Mutating a nanobody against prokineticin Bm8-e

The starting design is a 122-residue nanobody whose binding loops sit against the N-terminus, strands and loops of prokineticin Bm8-e from Bombina maxima.

Target: AVITGVCDRDAQCGSGTCCAASAFSRNIRFCVPLGNNGEECHPASHKVPYNGKRLSSLCPCNTGLTCPKSGEKFQCS

Starting design: ELQLVESGGGLVQAGGSLTVSCAASGRIDDRYVMAWSRQAPGKERELVAGILLSGSAFYADTVKGRFTISRDNAKNTLYLQMNSLKPEDTAMYYCAAYKLKPSSGIPESAYWGQGTQVTVSG

Modelled complex:
């Protein structure tokens, strides 16, 4: 999975990615891969595609996965 | 394990141009955001520009239109071309590599170089 570019919205990103907020600026987002098994997630993340500008830096989990609480944090499974 | 070494700084007249370079030793894959930051005396370090492995770039508002970030993946080297330089661009310029967490825009680690001084005289 590849960070494919700078974006504003999911529609500018390819399949299997979302336009996540960066830690660098509220106005800078990256097309990042959806979460795979064991990767951290946010349970309130909008499903892909989200038409707005995401505020979350964590993409949703990939197709077929959910974002349950695992111990102290949420992880895709 | 990733080391970054900046070079190319120096003294330049206002209105002039300068390119600074950052040589990386170590593997840089598609989870990295490469960036330039700068710090002037008495000020906080600020982001100047960043670039993804794909070549997609982003810039601070203060440098848009004047600075260009680029990378040479074969040489494992990051560049910042600075044009139309102003005295307020005077700063120590630092190269950074941010390794992002999987599926996230959040860095899990960051590597910094030692910096290269750019001084712009009027």
């Amino acid at each position: 999975a590849v960070i494919t570019g700078v974006c504003d919205r999911d529609a500018q990103c390819g399949s299997g990615t979302c336009c996540a907020a960066s830690a660098f600026s509220r106005n800078i987002r990256f097309c990042v891969p959806l979460g795979n098994n064991g990767e951290e997630c946010h349970p309130a993340s909008h499903k892909v595609p989200y038409n707005g500008k995401r505020l979350s830096s964590l993409c949703p989990c990939n197709t077929g996965l959910t974002c349950p609480k695992s111990g102290e944090k949420f992880q895709c499974s | 394990e990733l080391q970054l070494v900046e070079s190319g700084g120096g003294l330049v007249q206002a209105g002039g141009s300068l390119t600074v370079s950052c040589a990386a030793s170590g593997r840089i894959d598609d989870r990295y955001v490469m960036a330039w930051s700068r710090q002037a005396p008495g000020k906080e370090r600020e982001l100047v520009a960043g670039i993804l492995l794909s070549g997609s770039a982003f810039y601070a508002d203060t440098v848009k239109g004047r600075f260009t970030i680029s990378r040479d993946n074969a040489k494992n080297t990051l560049y910042l071309q600075m044009n139309s330089l102003k005295p307020e661009d005077t700063a120590m310029y630092y190269c950074a590599a941010y390794k992002l967490k999987p599926s996230s825009g959040i860095p899990e680690s960051a590597y910094w170089g030692q910096g290269t001084q750019v001084t712009v005289s009027g």

Numbering runs sequentially along each chain rather than by an antibody scheme. The binder's V33, L52, F58, Y98 and L100 cover a hydrophobic patch that includes target I3, V6, F24 and F30. In CDR3, binder S103 forms a backbone-to-backbone hydrogen bond with target C59, and binder G105 does likewise with target A23 and S57. Every structure and binding outcome here comes from prediction, not measurement. Each step mutates the parent sequence, the best binder so far, and is compared with it.

The predicted consequence of D to Y at position 30 is essentially no change in binding. The aspartate lies against target V2, and the larger tyrosine also reaches target A1, apparently to little benefit. The parent sequence stays.

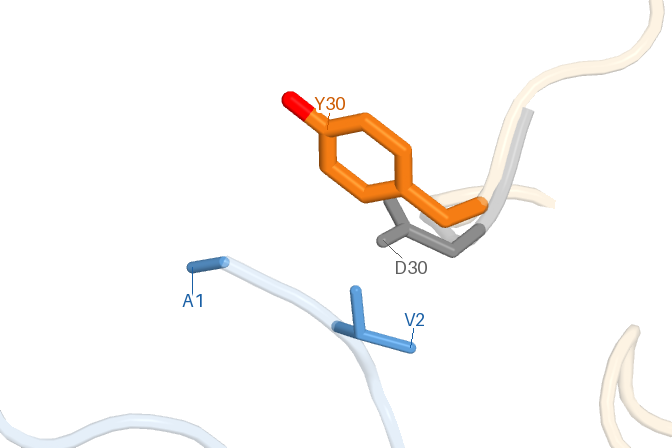
D to Y at position 30 beside target A1 and V2, with the old side chain gray, the new one orange and target residues blue. Each close-up shows one of several predicted models, with close polar atoms joined by dashes; the text follows the consensus of the predictions, so the two can differ.

Introduce S to Y at position 103 with G to F at position 105, and you get a steep decline in predicted binding. Both original residues bond to the target's backbone, whereas the variant cannot be placed reliably and is dropped. Two aromatic rings may be too bulky for such a close approach.

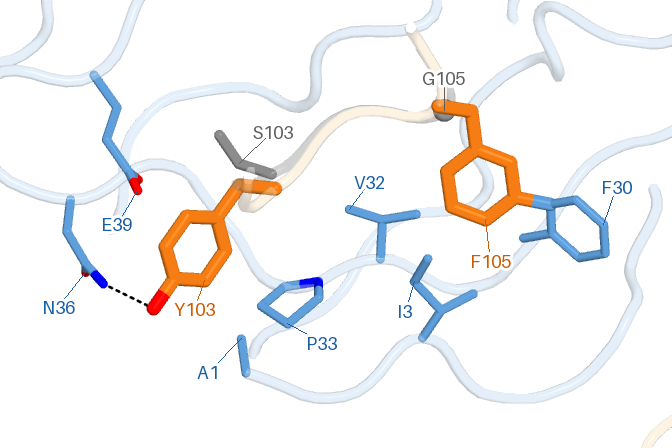
S to Y at position 103 and G to F at position 105, with target F30, V32, P33 and E39.

With S to G at position 103 and G to A at position 105, modelled binding holds steady. G103 keeps the bond to target C59, while A105 touches target A20 and bonds to S57 but no longer to A23. Small residues seem tolerated, though opposing effects could be cancelling. Neither mutation is kept.

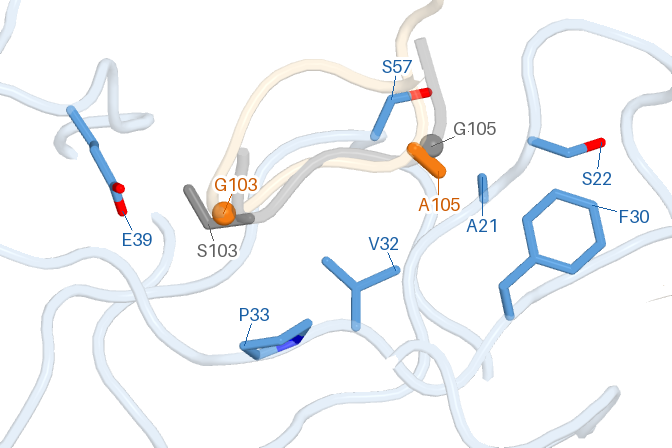
S to G at position 103 and G to A at position 105, with target A21, P33 and S57.

According to the prediction, L to R at position 100 binds far worse than the parent sequence and is discarded. Leucine rests on target I3 and F30; with arginine, no dependable binding arrangement emerges. Burying a charge against that oily surface is probably costly.

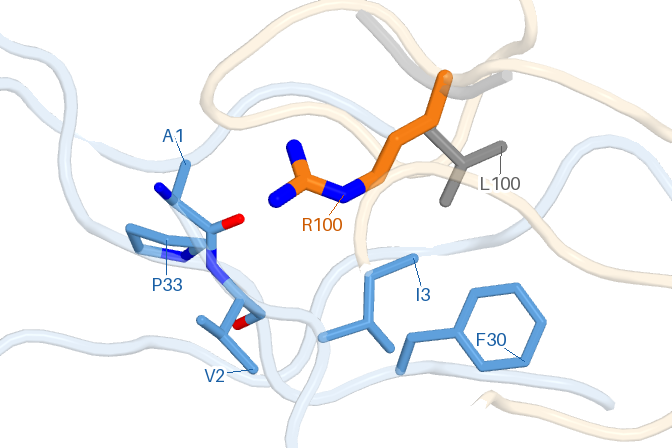
L to R at position 100, with target V2, I3 and F30.

The variant with S to E at position 56 and S to Y at position 109 is predicted to preserve affinity. E56 still touches target G5 and adds a hydrogen bond to the backbone of target V6, perhaps offset by the cost of shedding water. Position 109 has no lasting contact either way. The parent sequence stands.

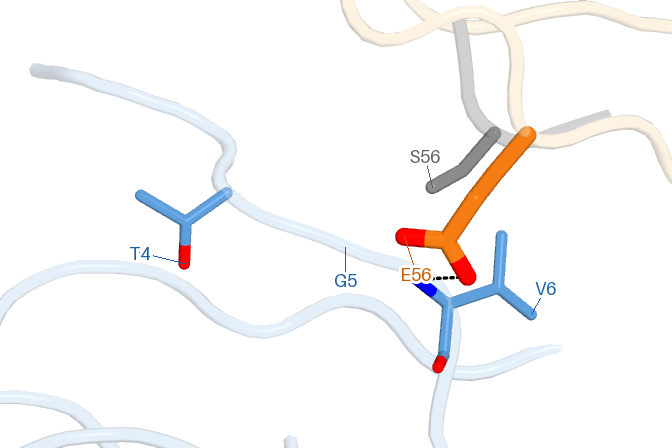
S to E at position 56, with target T4, G5 and V6.

For L to F at position 100 with K to R at position 101, the computed result is a gain in binding. F100 retains target I3 and F30 and adds F24, plausibly because a broad ring suits this aromatic patch. Neither residue at 101 makes a steady contact. Nearby, binder L47 meets target F24, while binder V33 leaves target F24 and F30. Both mutations enter the parent sequence.

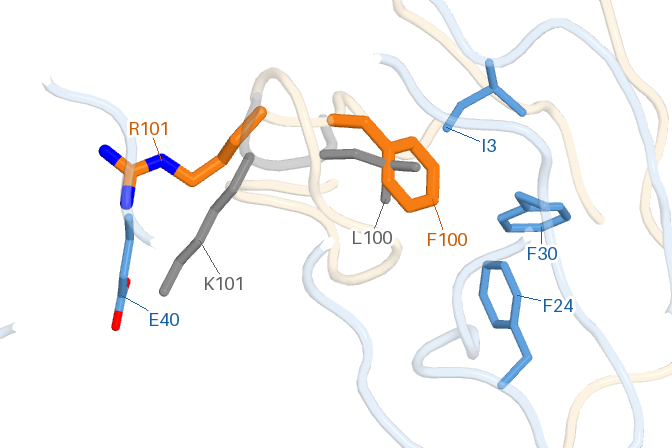
L to F at position 100 and K to R at position 101, with target I3, F24, F30 and E40.

Make the reversal F to L at position 100, and predicted binding declines. The position loses target F24, although binder V33 regains it. Because R101 remains, this step isolates the phenylalanine as a contributor, and F100 stays.

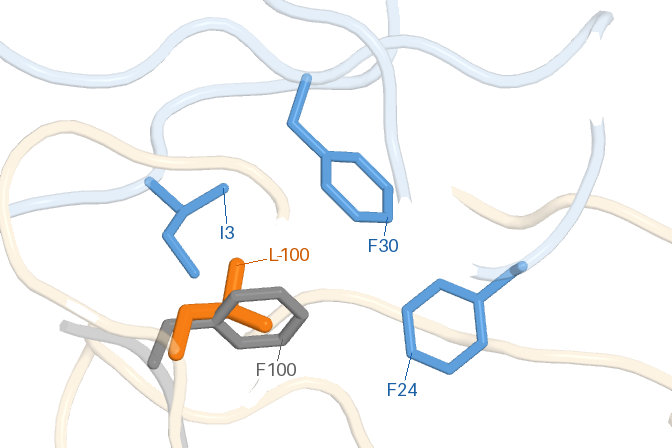
F to L at position 100, with target I3, F24 and F30.

With S to F at position 104 and G to N at position 105, modelled binding weakens. F104 leans on target E40 and L58, where serine only grazes the surface. N105 trades the bond to target A23 for bonds to A20 and A21 and reaches target F30, which binder F100 loses. The new contacts may come at the expense of better ones, and the pair is dropped.

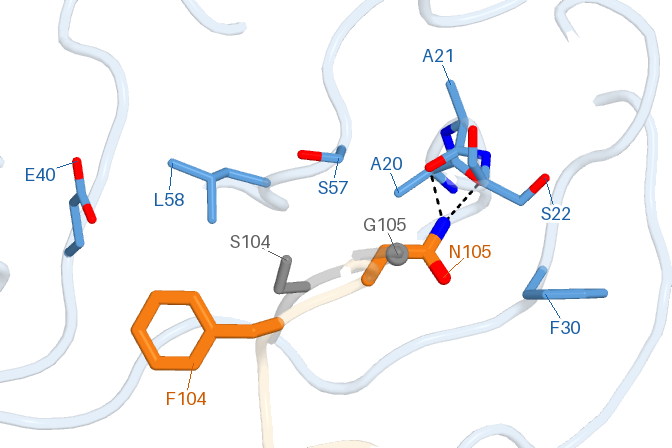
S to F at position 104 and G to N at position 105, with target A20, A21, F30, E40 and L58.

The prediction has L to I at position 52 with S to L at position 103 binding worse than the parent sequence. I52 loses target V6, and L103 exchanges the backbone bond to target C59 for contact with target E39. Either loss could matter, and neither mutation is kept.

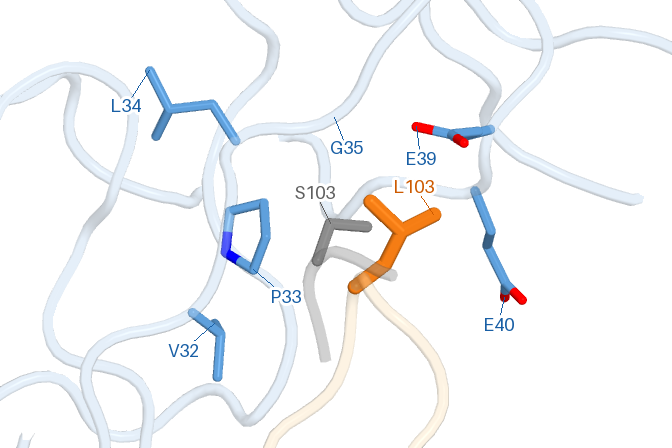
S to L at position 103, with target P33, L34 and E39.

Pairing V to I at position 33 with L to I at position 52 is expected to preserve affinity. I52 again loses target V6, while I33 keeps target I3 and adds F30. This points toward L103 as the previous step's problem, unless I33 is compensating here. The parent sequence is unchanged.

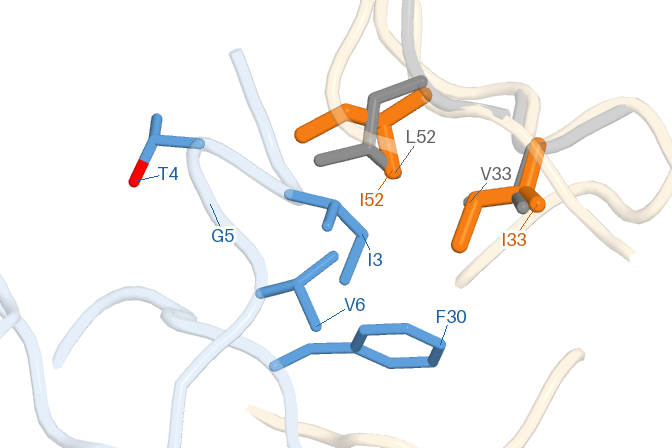
V to I at position 33 and L to I at position 52, with target I3, G5, V6 and F30.

The computed consequence of L to W at position 52 is a large loss of binding. Tryptophan keeps target I3 and reaches F30 but gives up target G5 and V6. Its rigid rings probably cannot follow this stretch as leucine does, and L52 stays.

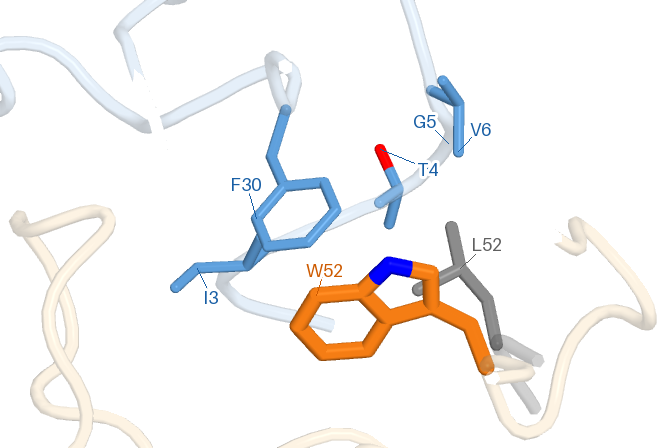
L to W at position 52, with target I3, G5, V6 and F30.

Introduce L to T at position 53 with S to G at position 103, and predicted binding improves. T53 brushes target A1, where leucine has no steady contact, and G103 bonds to the backbone of target P33 as well as C59. Binder D30 gains hydrogen bonds to target A1 and V2, although binder F100 loses target F24. Glycine's flexibility may help the loop settle, but the two effects cannot be separated. Both mutations are carried forward.

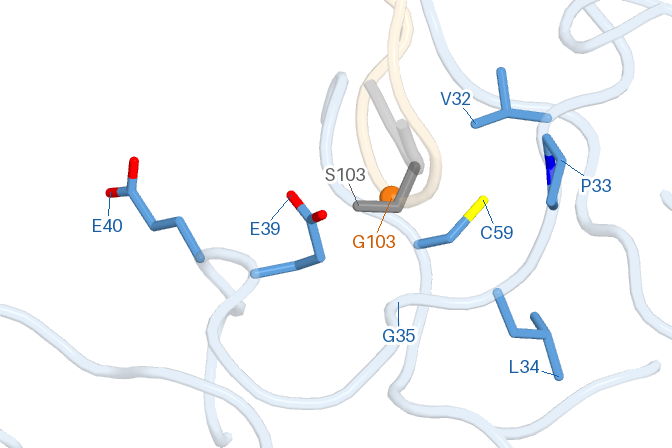
S to G at position 103, with target P33, E39 and C59.

With F to M at position 100 and G to E at position 105, modelled binding weakens sharply. In the parent sequence, F100 covers target V2, I3 and F30, and binder G105 bonds to target A23 and S57. The variant has no trustworthy placement and is discarded. Losing the ring, forcing a charge into a tight spot, or both could be responsible.

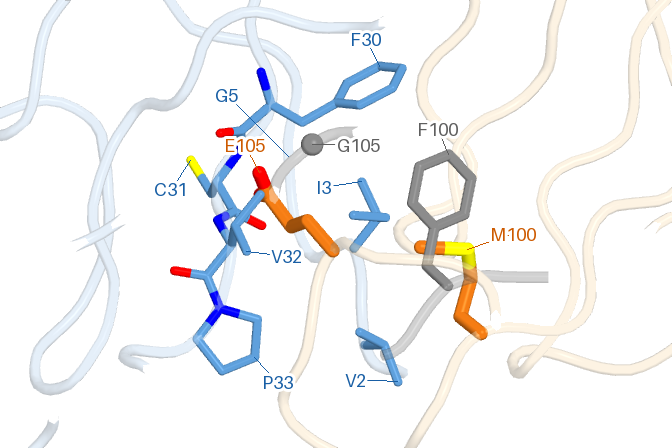
F to M at position 100 and G to E at position 105, laid onto the parent sequence's pose, with target I3, F30 and V32.

Combining Y to F at position 59 with S to H at position 104 is predicted to lower affinity. Position 59 only skims target I28 either way. H104 presses on target L58, which serine merely grazes, and binder D30 loses its backbone bond to target V2. These contacts do not clearly explain the result. Neither mutation is kept.

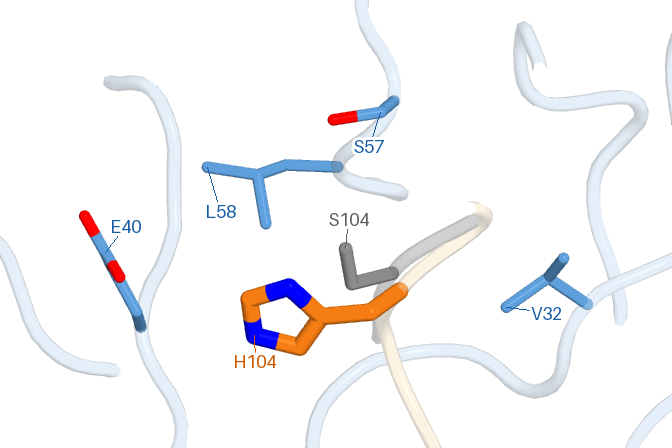
S to H at position 104, with target V32, S57 and L58.

According to the prediction, G to S at position 103 with G to A at position 105 binds worse than the parent sequence. The backbone bonds to target C59 and S57 survive, but those to target P33 and A23 disappear. New contacts with target E39 and A20 seem a poor exchange, and both glycines stay.

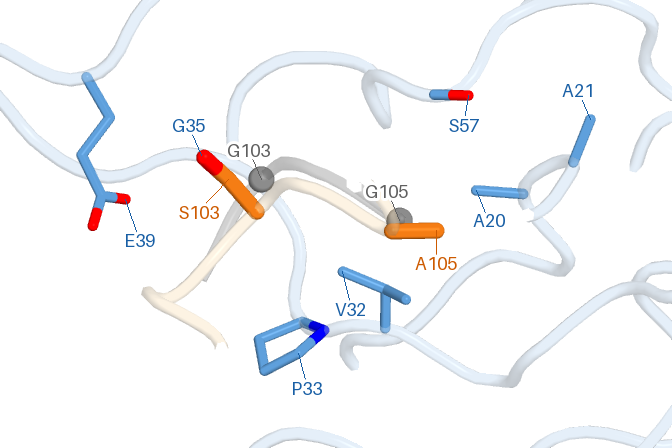
G to S at position 103 and G to A at position 105, with target A20, P33, E39 and S57.

For V to I at position 33 with F to L at position 100, the computed result is a large loss of binding. I33 adds target F30, but L100 holds only target I3, releasing V2 and F30. Binder D30 also loses its bonds to the target's N-terminus. A larger neighbour apparently cannot replace the ring, and the pair is dropped.

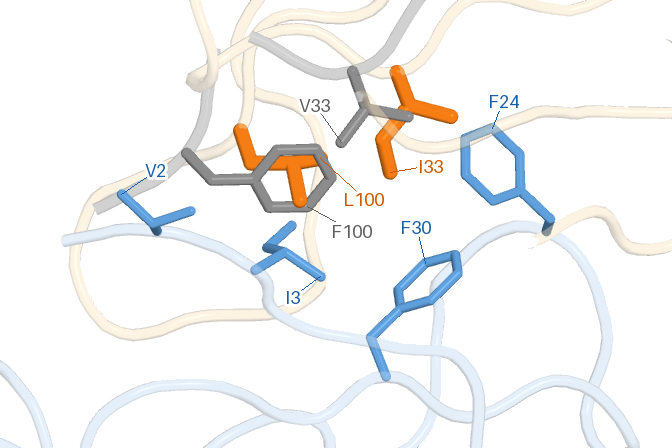
V to I at position 33 and F to L at position 100, with target V2, I3, F24 and F30.

With S to N at position 54, predicted binding improves. Serine has no lasting contact, whereas asparagine hydrogen-bonds to the backbone of target T4, probably because its amide reaches farther. The mutation is kept.

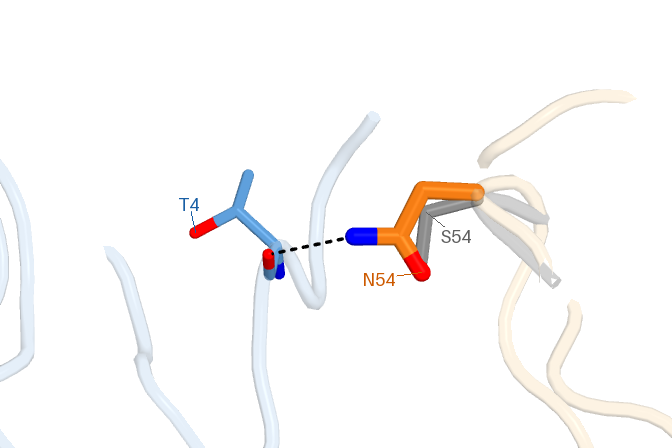
S to N at position 54, with target T4.

This variant is the best design overall and is predicted to bind far better than the start. It carries T53, N54, F100, R101 and G103.

Final design: ELQLVESGGGLVQAGGSLTVSCAASGRIDDRYVMAWSRQAPGKERELVAGILTNGSAFYADTVKGRFTISRDNAKNTLYLQMNSLKPEDTAMYYCAAYKFRPGSGIPESAYWGQGTQVTVSG

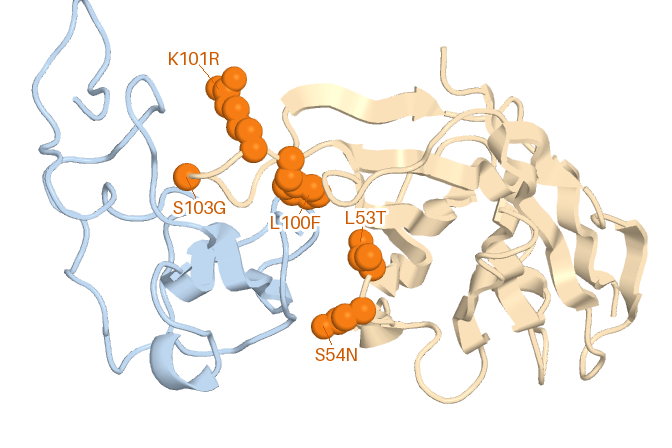
The whole final complex, with the target pale blue, the binder pale orange and side chains that differ from the start as orange spheres.

The predictions favor a binder that fits closely over the target's hydrophobic patch: phenylalanine at 100 on target V2, I3 and F30, and leucine at 52 along target I3, G5 and V6, supported by binder V33, L47, F58 and Y98. Around the patch they favor hydrogen bonds to the target's backbone, from binder D30, N54 and the glycines at 103 and 105. Binder R101 forms a salt bridge with target E39 in the final model, though its own contribution is untested. They disfavor arginine or leucine at 100, tryptophan at 52, and large side chains at 103 to 105, although those are tried only in paired mutations. Extra contacts seem to offer little when they displace this packing or these backbone bonds.